# A nanobody against an Erythrobacteraceae ABM domain

The target was an ABM domain-containing protein from Erythrobacteraceae, and the binder was a 117-residue nanobody. All structures and binding effects here are model predictions, so experiments might show something different.

Target sequence: MAIRVVYDMIAQDGQGQAFAAALADLASTIRALPGSDGVDILRKQDNADQFLFIENWPSDQAYADASQLVPKTAFAPLKPLLGGPPARSVYETL

Starting nanobody: QVQLQESGGGLVEAGGSLRLSCLGSGLVSSVLVYGWFRQAPGKEREFVASIDTGDDDTNYADSVKGRFTISRDNAKNTVYLQMSSLKPEDTAVYYCAGYLSAHKVVWGQGTQVTVSS

Computed backbone of the complex, before any changes:
């Protein structure tokens, strides 16, 4: 079952531009992982500091397997820019 | 700028052992994580094992825990997968992968492992 892993994220106040750049780097990482069907980055139209980071995977297993290649340091540039903990949700495609 | 080449595959009886090698060449210092994946005919490629080059922390798929061991020899730029207690369901092409500091994944060409019952 194809899935979408959705992260709802907010940058520290006024850090939206730096945050978007860090998300673009992370997206390049995720897109290179085995089995990735791509990544979408959305910025909220009425809040420049709020984003959705959407990972497209063909299955839960593909997602779980691919995450084993991601080094711990891949998230380091994003962490100091976070305004709070990301909210993670997983959706099935119909 | 990084190339990976697997070797050591072959035919082995169930219950047997085999050691795979993954030789890195080029800018191997840029590899942050090495991984082994496998793909059986008609199936998706699946994770087998990984090793983080910073601290040698290892991870294994549940299906191979206790039977397979990933290790590195930095002097030889080689990553190993020691496979023991092999089962027919371990039959697959085994691929070496490297996650690079440039946010890219490189793959070897694969080596066939066939486990006969």
């Amino acid at each position: 079952m194809a899935i979408r892993v959705v992260y709802d994220m907010i940058a520290q106040d006024g850090q939206g531009q730096a945050f978007a750049a860090a998300l673009a780097d992370l997206a390049s990482t995720i897109r290179a992982l085995p089995g990735s069907d791509g990544v979408d980055i959305l910025r909220k139209q009425d809040n420049a500091d709020q984003f959705l980071f959407i990972e497209n995977w063909p299955s839960d297993q593909a997602y779980a397997d691919a995450s084993q290649l991601v080094p711990k340091t891949a998230f380091a540039p994003l962490k100091p820019l976070l305004g709070g903990p990301p909210a993670r949700s997983v959706y099935e495609t119909l | 700028q990084v190339q990976l080449q697997e070797s050591g595959g072959g035919l082995v009886e169930a219950g047997g052992s085999l050691r795979l090698s993954c030789l890195g060449s080029g800018l191997v210092s840029s590899v942050l994580v090495y991984g082994w994946f496998r793909q059986a005919p008609g199936k998706e490629r699946e994770f087998v094992a990984s090793i983080d080059t910073g601290d040698d922390d290892t991870n294994y798929a549940d299906s191979v825990k206790g039977r397979f061991t990933i290790s590195r020899d930095n002097a030889k730029n080689t990553v190993y997968l020691q496979m023991s207690s092999l089962k027919p369901e371990d039959t697959a092409v085994y691929y070496c992968a490297g996650y690079l500091s440039a946010h890219k994944v490189v793959w070897g060409q694969g080596t066939q492992v066939t486990v006969s019952s």

Numbering runs sequentially along each chain and follows no antibody scheme. The site on the target was largely helical, with one stretch running from Asp25 to Pro34 and another from Asp65 to Thr73. The nanobody's CDR3 lay mainly against the first, while CDR1 covered the target's Leu69 and Pro71, and CDR2 faced Gln68 and Lys72. Framework residues Phe37, Phe47 and Trp107 added aromatic packing.

Each mutant was made from the working design, the best so far, and compared with it. All edits were to the nanobody.

## CDR2 and the target backbone

Under Ser50Arg, in CDR2, interaction with the target was predicted to be favoured. Serine had hydrogen-bonded to the backbone of the target's Gln68. Arginine kept that bond, packed against Gln68 and also reached the backbone of Val70. Its length and its guanidinium donors probably suited these exposed carbonyls. The edit entered the working design.

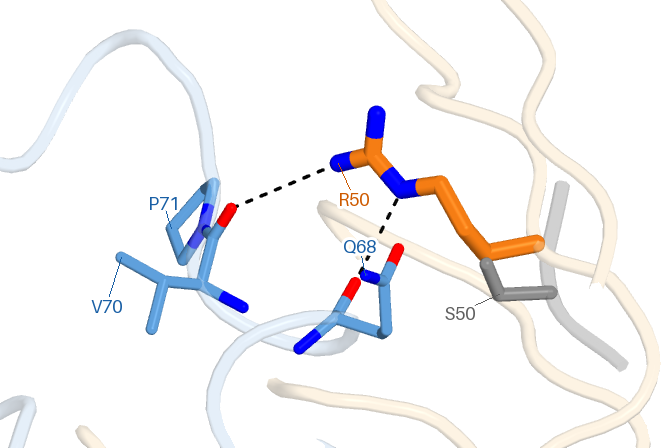
Ser50Arg beside the target's Gln68, Val70 and Pro71, with the old side chain gray, the new one orange and target residues blue. In every panel, a dashed line is a polar contact in that particular model; the text follows the consensus of the predictions, so the two can differ.

## CDR1 and CDR3 around Pro71

For Leu32Ile in CDR1 together with Tyr99Asp in CDR3, the predicted outcome was a large loss of affinity. The nanobody's Leu32 had rested on the target's Pro71. Tyr99 had lain against the target's Thr29, Ala32, Leu33 and Pro71, with a hydrogen bond to the Thr29 backbone. The mutant could not be placed reliably. A charge on this mostly nonpolar patch may have been costly, but neither edit was tested alone, and both were dropped.

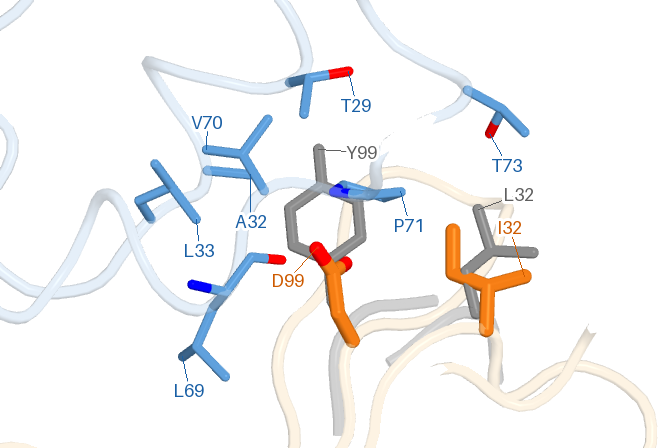
Tyr99Asp and Leu32Ile near the target's Thr29, Ala32, Leu33 and Pro71.

Pairing Val33Phe in CDR1 with Tyr99His left modelled target engagement far below that of the working design. The nanobody's Val33 had sat against the target's Leu69 and Pro71, and no dependable complex emerged after the change. Phenylalanine may have crowded that spot, or the more polar histidine may have covered tyrosine's patch poorly. The pair was discarded with the causes unseparated.

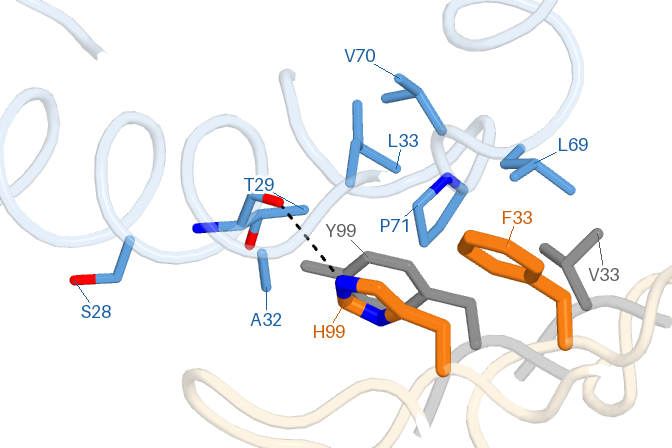
Tyr99His and Val33Phe near the target's Thr29, Leu33, Leu69 and Pro71.

## CDR2 along Gln68 and Lys72

There was reason to expect that Asn59Tyr, in CDR2, would make binding weaker. Asparagine had hydrogen-bonded to the target's Gln68, whereas tyrosine only grazed Lys72. The ring apparently offered little in return for a well-placed amide, so Asn59 stayed.

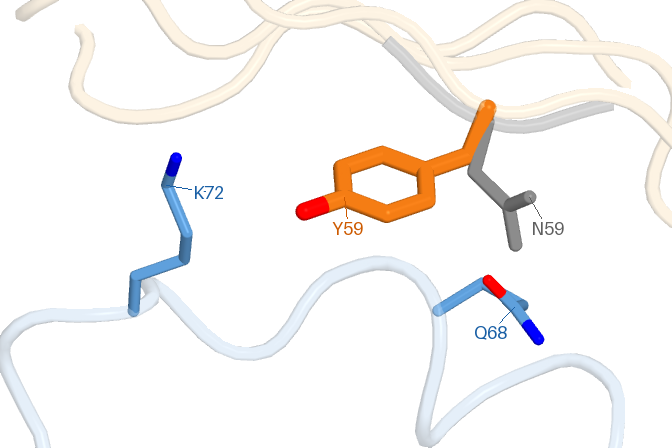
Asn59Tyr beside the target's Gln68 and Lys72.

With Asp57Gly, also in CDR2, the modelled association seemed to hold. Aspartate had leaned on the target's Lys72 and formed a salt bridge with it, while glycine hardly reached it. The nanobody's Asp55 also paired with that lysine, which may have made Asp57 dispensable. With nothing gained, the edit was not kept.

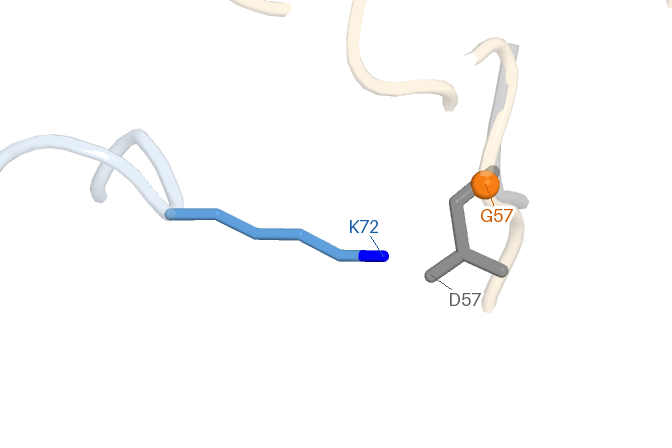
Asp57Gly beside the target's Lys72.

Arg50His was predicted to be strongly unfavourable for binding. Arginine had bonded to the backbone of the target's Gln68 and Val70, but the histidine mutant had no trustworthy pose. A short, rigid ring probably could not present a donor in the same place. Arg50 remained.

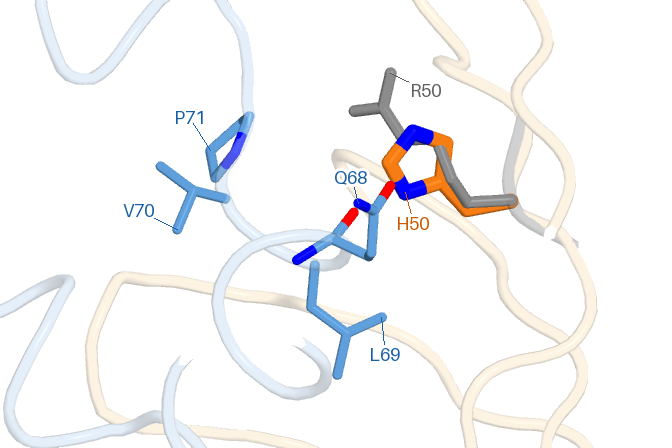
Arg50His, laid onto the earlier design's pose, near the target's Gln68 and Val70.

Under Asp57Glu, the predicted interaction was essentially unaffected. Glutamate kept the salt bridge to the target's Lys72 without aspartate's packing, and the nanobody's His103 picked up packing and a hydrogen bond at the target's Asp25. Together with the glycine result, this suggested a tolerant position. The working design kept Asp57.

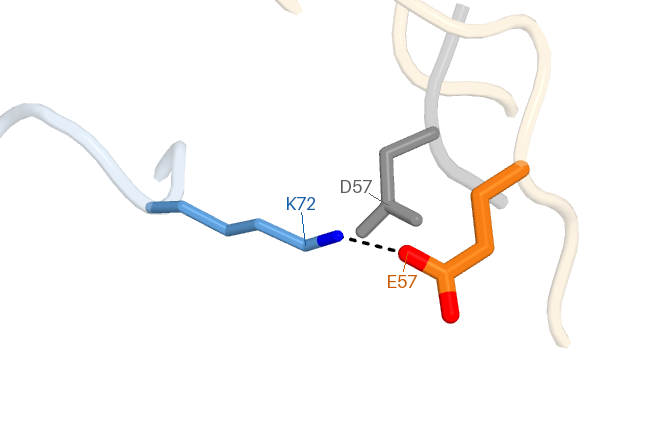
Asp57Glu beside the target's Lys72.

## CDR3 beside Asp25

For His103Arg, in CDR3, the predicted outcome was a gain of affinity. Histidine had rested against the target's Ser28. Arginine preserved that contact and added a salt bridge to Asp25, plausibly because it is longer and stays charged at neutral pH. The edit joined Arg50 in the working design.

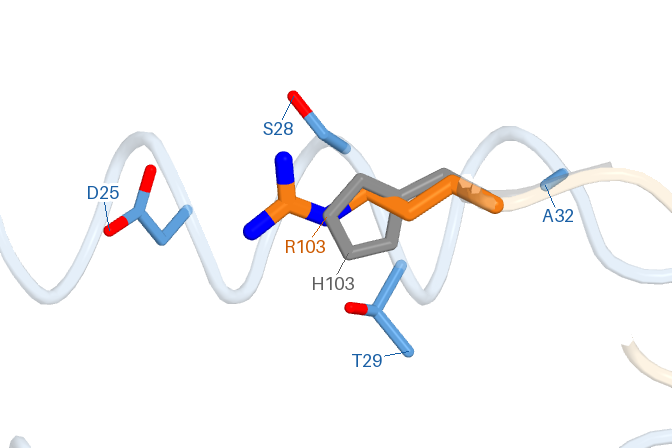
His103Arg beside the target's Asp25, Ser28 and Thr29.

## CDR1 over Leu69 and Pro71

Gly35Leu, in CDR1, greatly reduced computed target engagement. Glycine had only brushed the target's Leu69, and leucine pressed against both Gln68 and Leu69. Elsewhere, however, the nanobody's Val33 lost Leu69, and Tyr99 gave up its packing and hydrogen bond at the target's Thr29. New contacts from Arg50 to Val70, Tyr99 to Leu69 and Arg103 to Thr29 did not compensate. The added bulk seemed to have shifted the fit, and the edit was dropped.

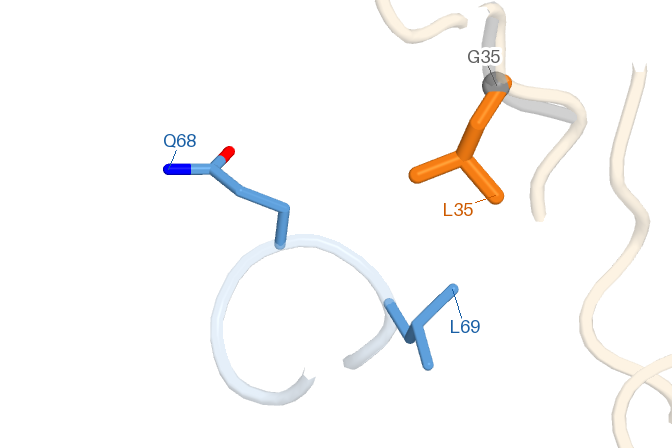
Gly35Leu near the target's Gln68 and Leu69, with the old binder laid onto the new pose.

Gly35Gln was expected to make binding much weaker. With a flexible, polar side chain in place of glycine beside the target's Leu69, no credible complex was found. Since leucine had also fared badly, lack of room seemed a likelier cause than polarity alone. Gly35 stayed.

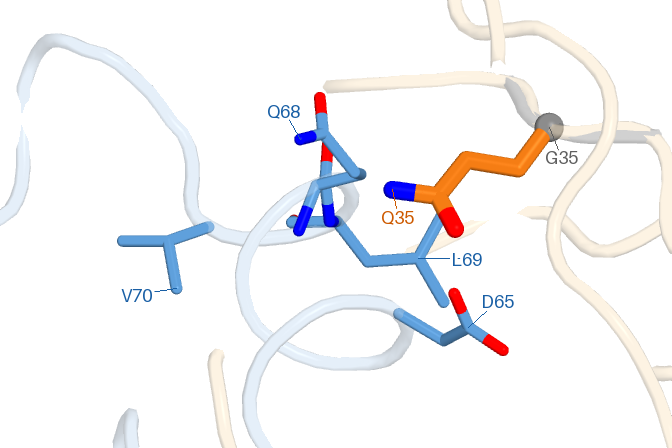
Gly35Gln, laid onto the earlier design's pose, near the target's Gln68 and Leu69.

With Val33Leu, the modelled association deteriorated sharply. Leucine met the same target residues as valine, Leu69 and Pro71, but the nanobody's Arg50 lost its bond to the Gln68 backbone, and Arg103 lost its salt bridge to Asp25. A slightly larger side chain may have nudged the surfaces out of register. Valine was retained.

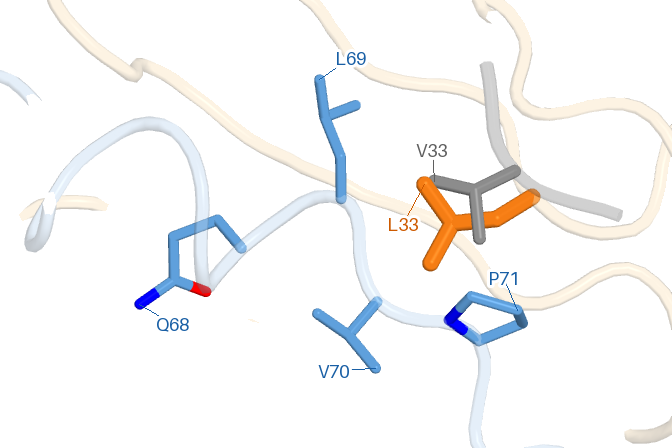
Val33Leu against the target's Leu69 and Pro71.

Leu32Thr was predicted to be unfavourable for binding. Both side chains touched the target's Pro71, so the contacts alone did not explain the loss. Threonine, being smaller and more polar, may have covered the proline ring less well. The nanobody kept Leu32.

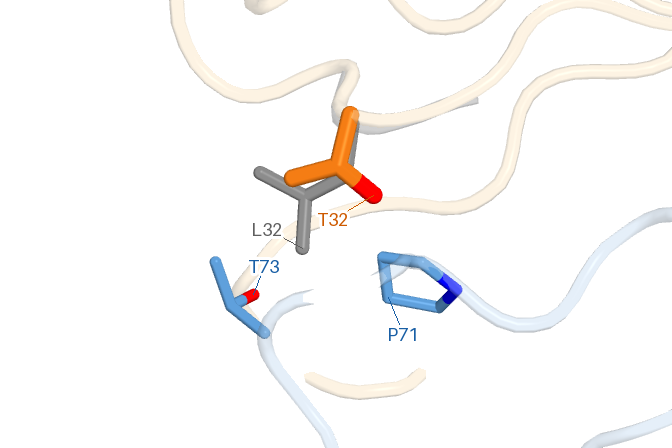
Leu32Thr beside the target's Pro71 and Thr73.

## The CDR3 and CDR2 sides of the site

Under Tyr99Leu, the predicted interaction stayed about the same. Leucine held on to the target's Pro71 but relinquished tyrosine's contacts with Thr29, Ala32 and Leu33, including the backbone hydrogen bond. The nanobody's Arg103 now lay against Thr29. Nonpolar cover for Pro71 appeared to be enough here, though the working design was left unchanged.

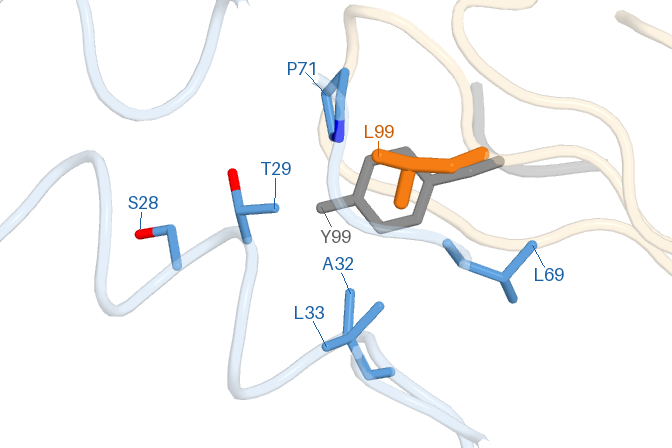
Tyr99Leu near the target's Thr29, Ala32, Leu33 and Pro71.

For Arg50Tyr, the predicted outcome was a large loss of affinity. Arginine had lain along the target's Gln68 and bonded to its backbone, while the tyrosine mutant found no convincing placement. As with histidine, a rigid ring seemed a poor substitute despite carrying a donor. The edit was rejected.

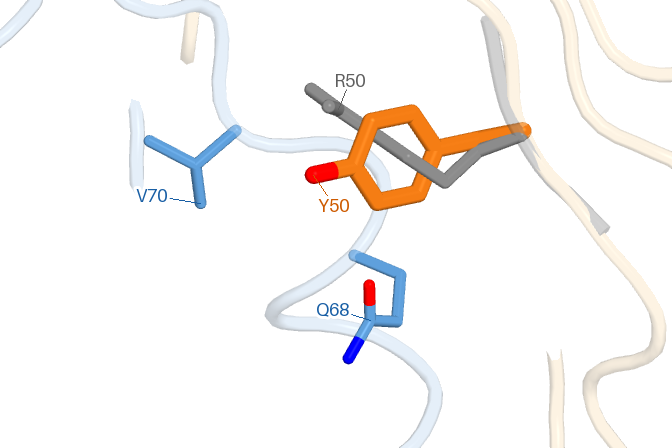
Arg50Tyr, laid onto the earlier design's pose, near the target's Gln68 and Val70.

Arg50Gln combined with Asp55Gln, both in CDR2, lowered modelled engagement severely. The edits removed the guanidinium at the target's Gln68 and a carboxylate that had formed a salt bridge with Lys72, and the resulting pose was unreliable. Either loss could have been responsible, so the worth of Asp55 remained uncertain. Neither edit was kept.

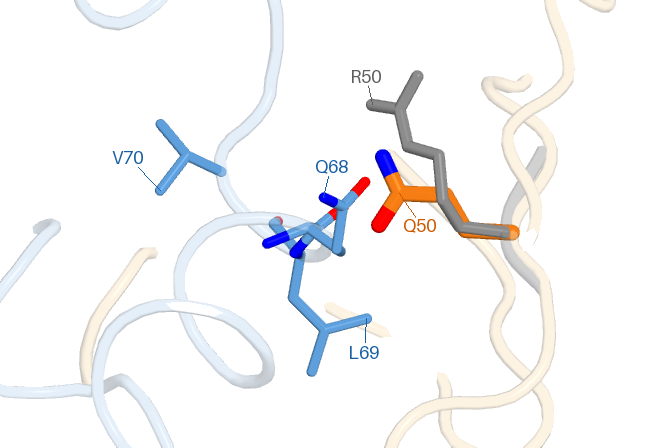
Arg50Gln, laid onto the earlier design's pose, near the target's Gln68, Leu69 and Val70.

There was reason to expect that Tyr99Leu together with Arg103Lys would make binding stronger. Leucine again touched only the target's Pro71. Lysine kept arginine's Asp25 salt bridge and Ser28 packing, added hydrogen bonds to the Asp25 backbone and to Thr29, and lay against Thr29. The nanobody's Arg50 also regained the Val70 backbone, and Val105 met Leu69. Because Tyr99Leu alone had been neutral, the gain pointed to lysine, although it may have needed the room that leucine freed. Both edits entered the working design.

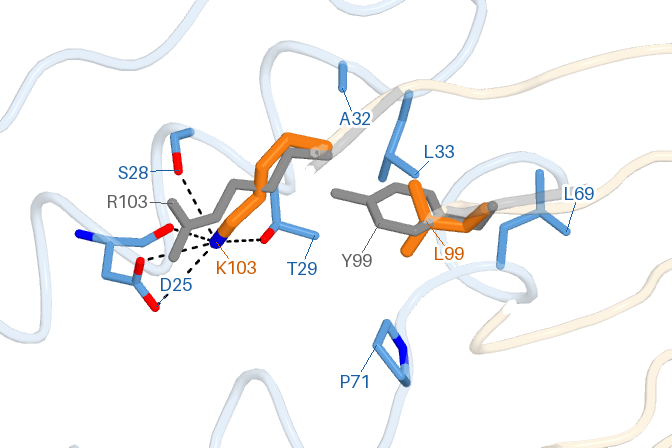
Tyr99Leu and Arg103Lys near the target's Asp25, Ser28, Thr29 and Pro71.

## CDR1 at Leu69

With Gly35Phe, the computed association deteriorated markedly. Glycine had just skimmed the target's Leu69, and the phenylalanine mutant could not be docked with confidence. As with leucine and glutamine, there was probably too little space, so Gly35 remained.

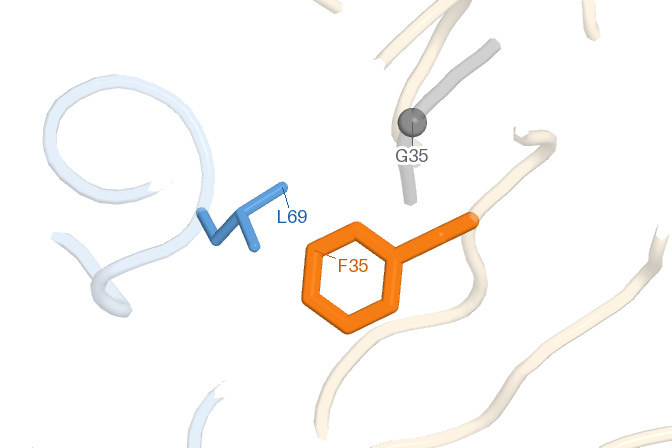
Gly35Phe beside the target's Leu69.

## The whole interface

The best design overall carried Ser50Arg, Tyr99Leu and His103Lys relative to the start. It was predicted to bind far better than the starting nanobody, with a confidently modelled interface.

Final nanobody: QVQLQESGGGLVEAGGSLRLSCLGSGLVSSVLVYGWFRQAPGKEREFVARIDTGDDDTNYADSVKGRFTISRDNAKNTVYLQMSSLKPEDTAVYYCAGLLSAKKVVWGQGTQVTVSS

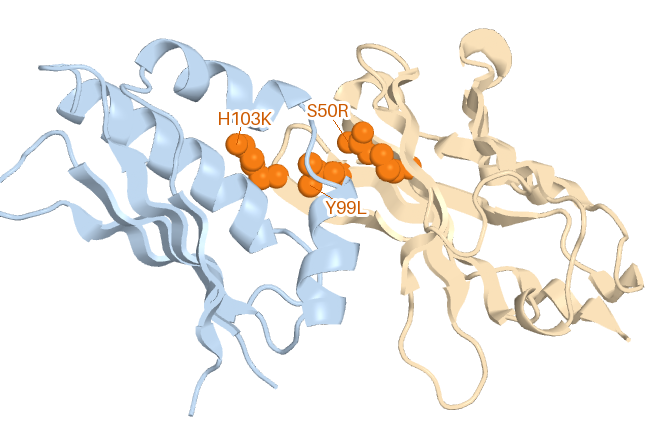
The final complex, with the target pale blue, the nanobody pale orange and the side chains that differ from the start shown as orange spheres.

The predictions favoured a close-fitting nonpolar centre over the target's Leu69 and Pro71, supplied by the nanobody's Leu32, Val33, Leu99 and Val105, with Gly35 leaving room. Framework Phe37, Phe47 and Trp107 extended the packing to the target's Asp65, Gln68 and Pro34, though they were never varied.

Around that centre, the models preferred arginine at nanobody position 50 for the Gln68 and Val70 backbone, asparagine at 59 for Gln68, and a long cation at 103 for Asp25, best as lysine alongside Leu99. Aspartates at 55 and 57 paired with the target's Lys72, but position 57 also tolerated glycine or glutamate.

The predictions argued against bulk at nanobody position 35, enlarging Val33, threonine at 32 and rings at 50 or 59. Polar replacements at 99 were also suspect, although they were only tried alongside other edits.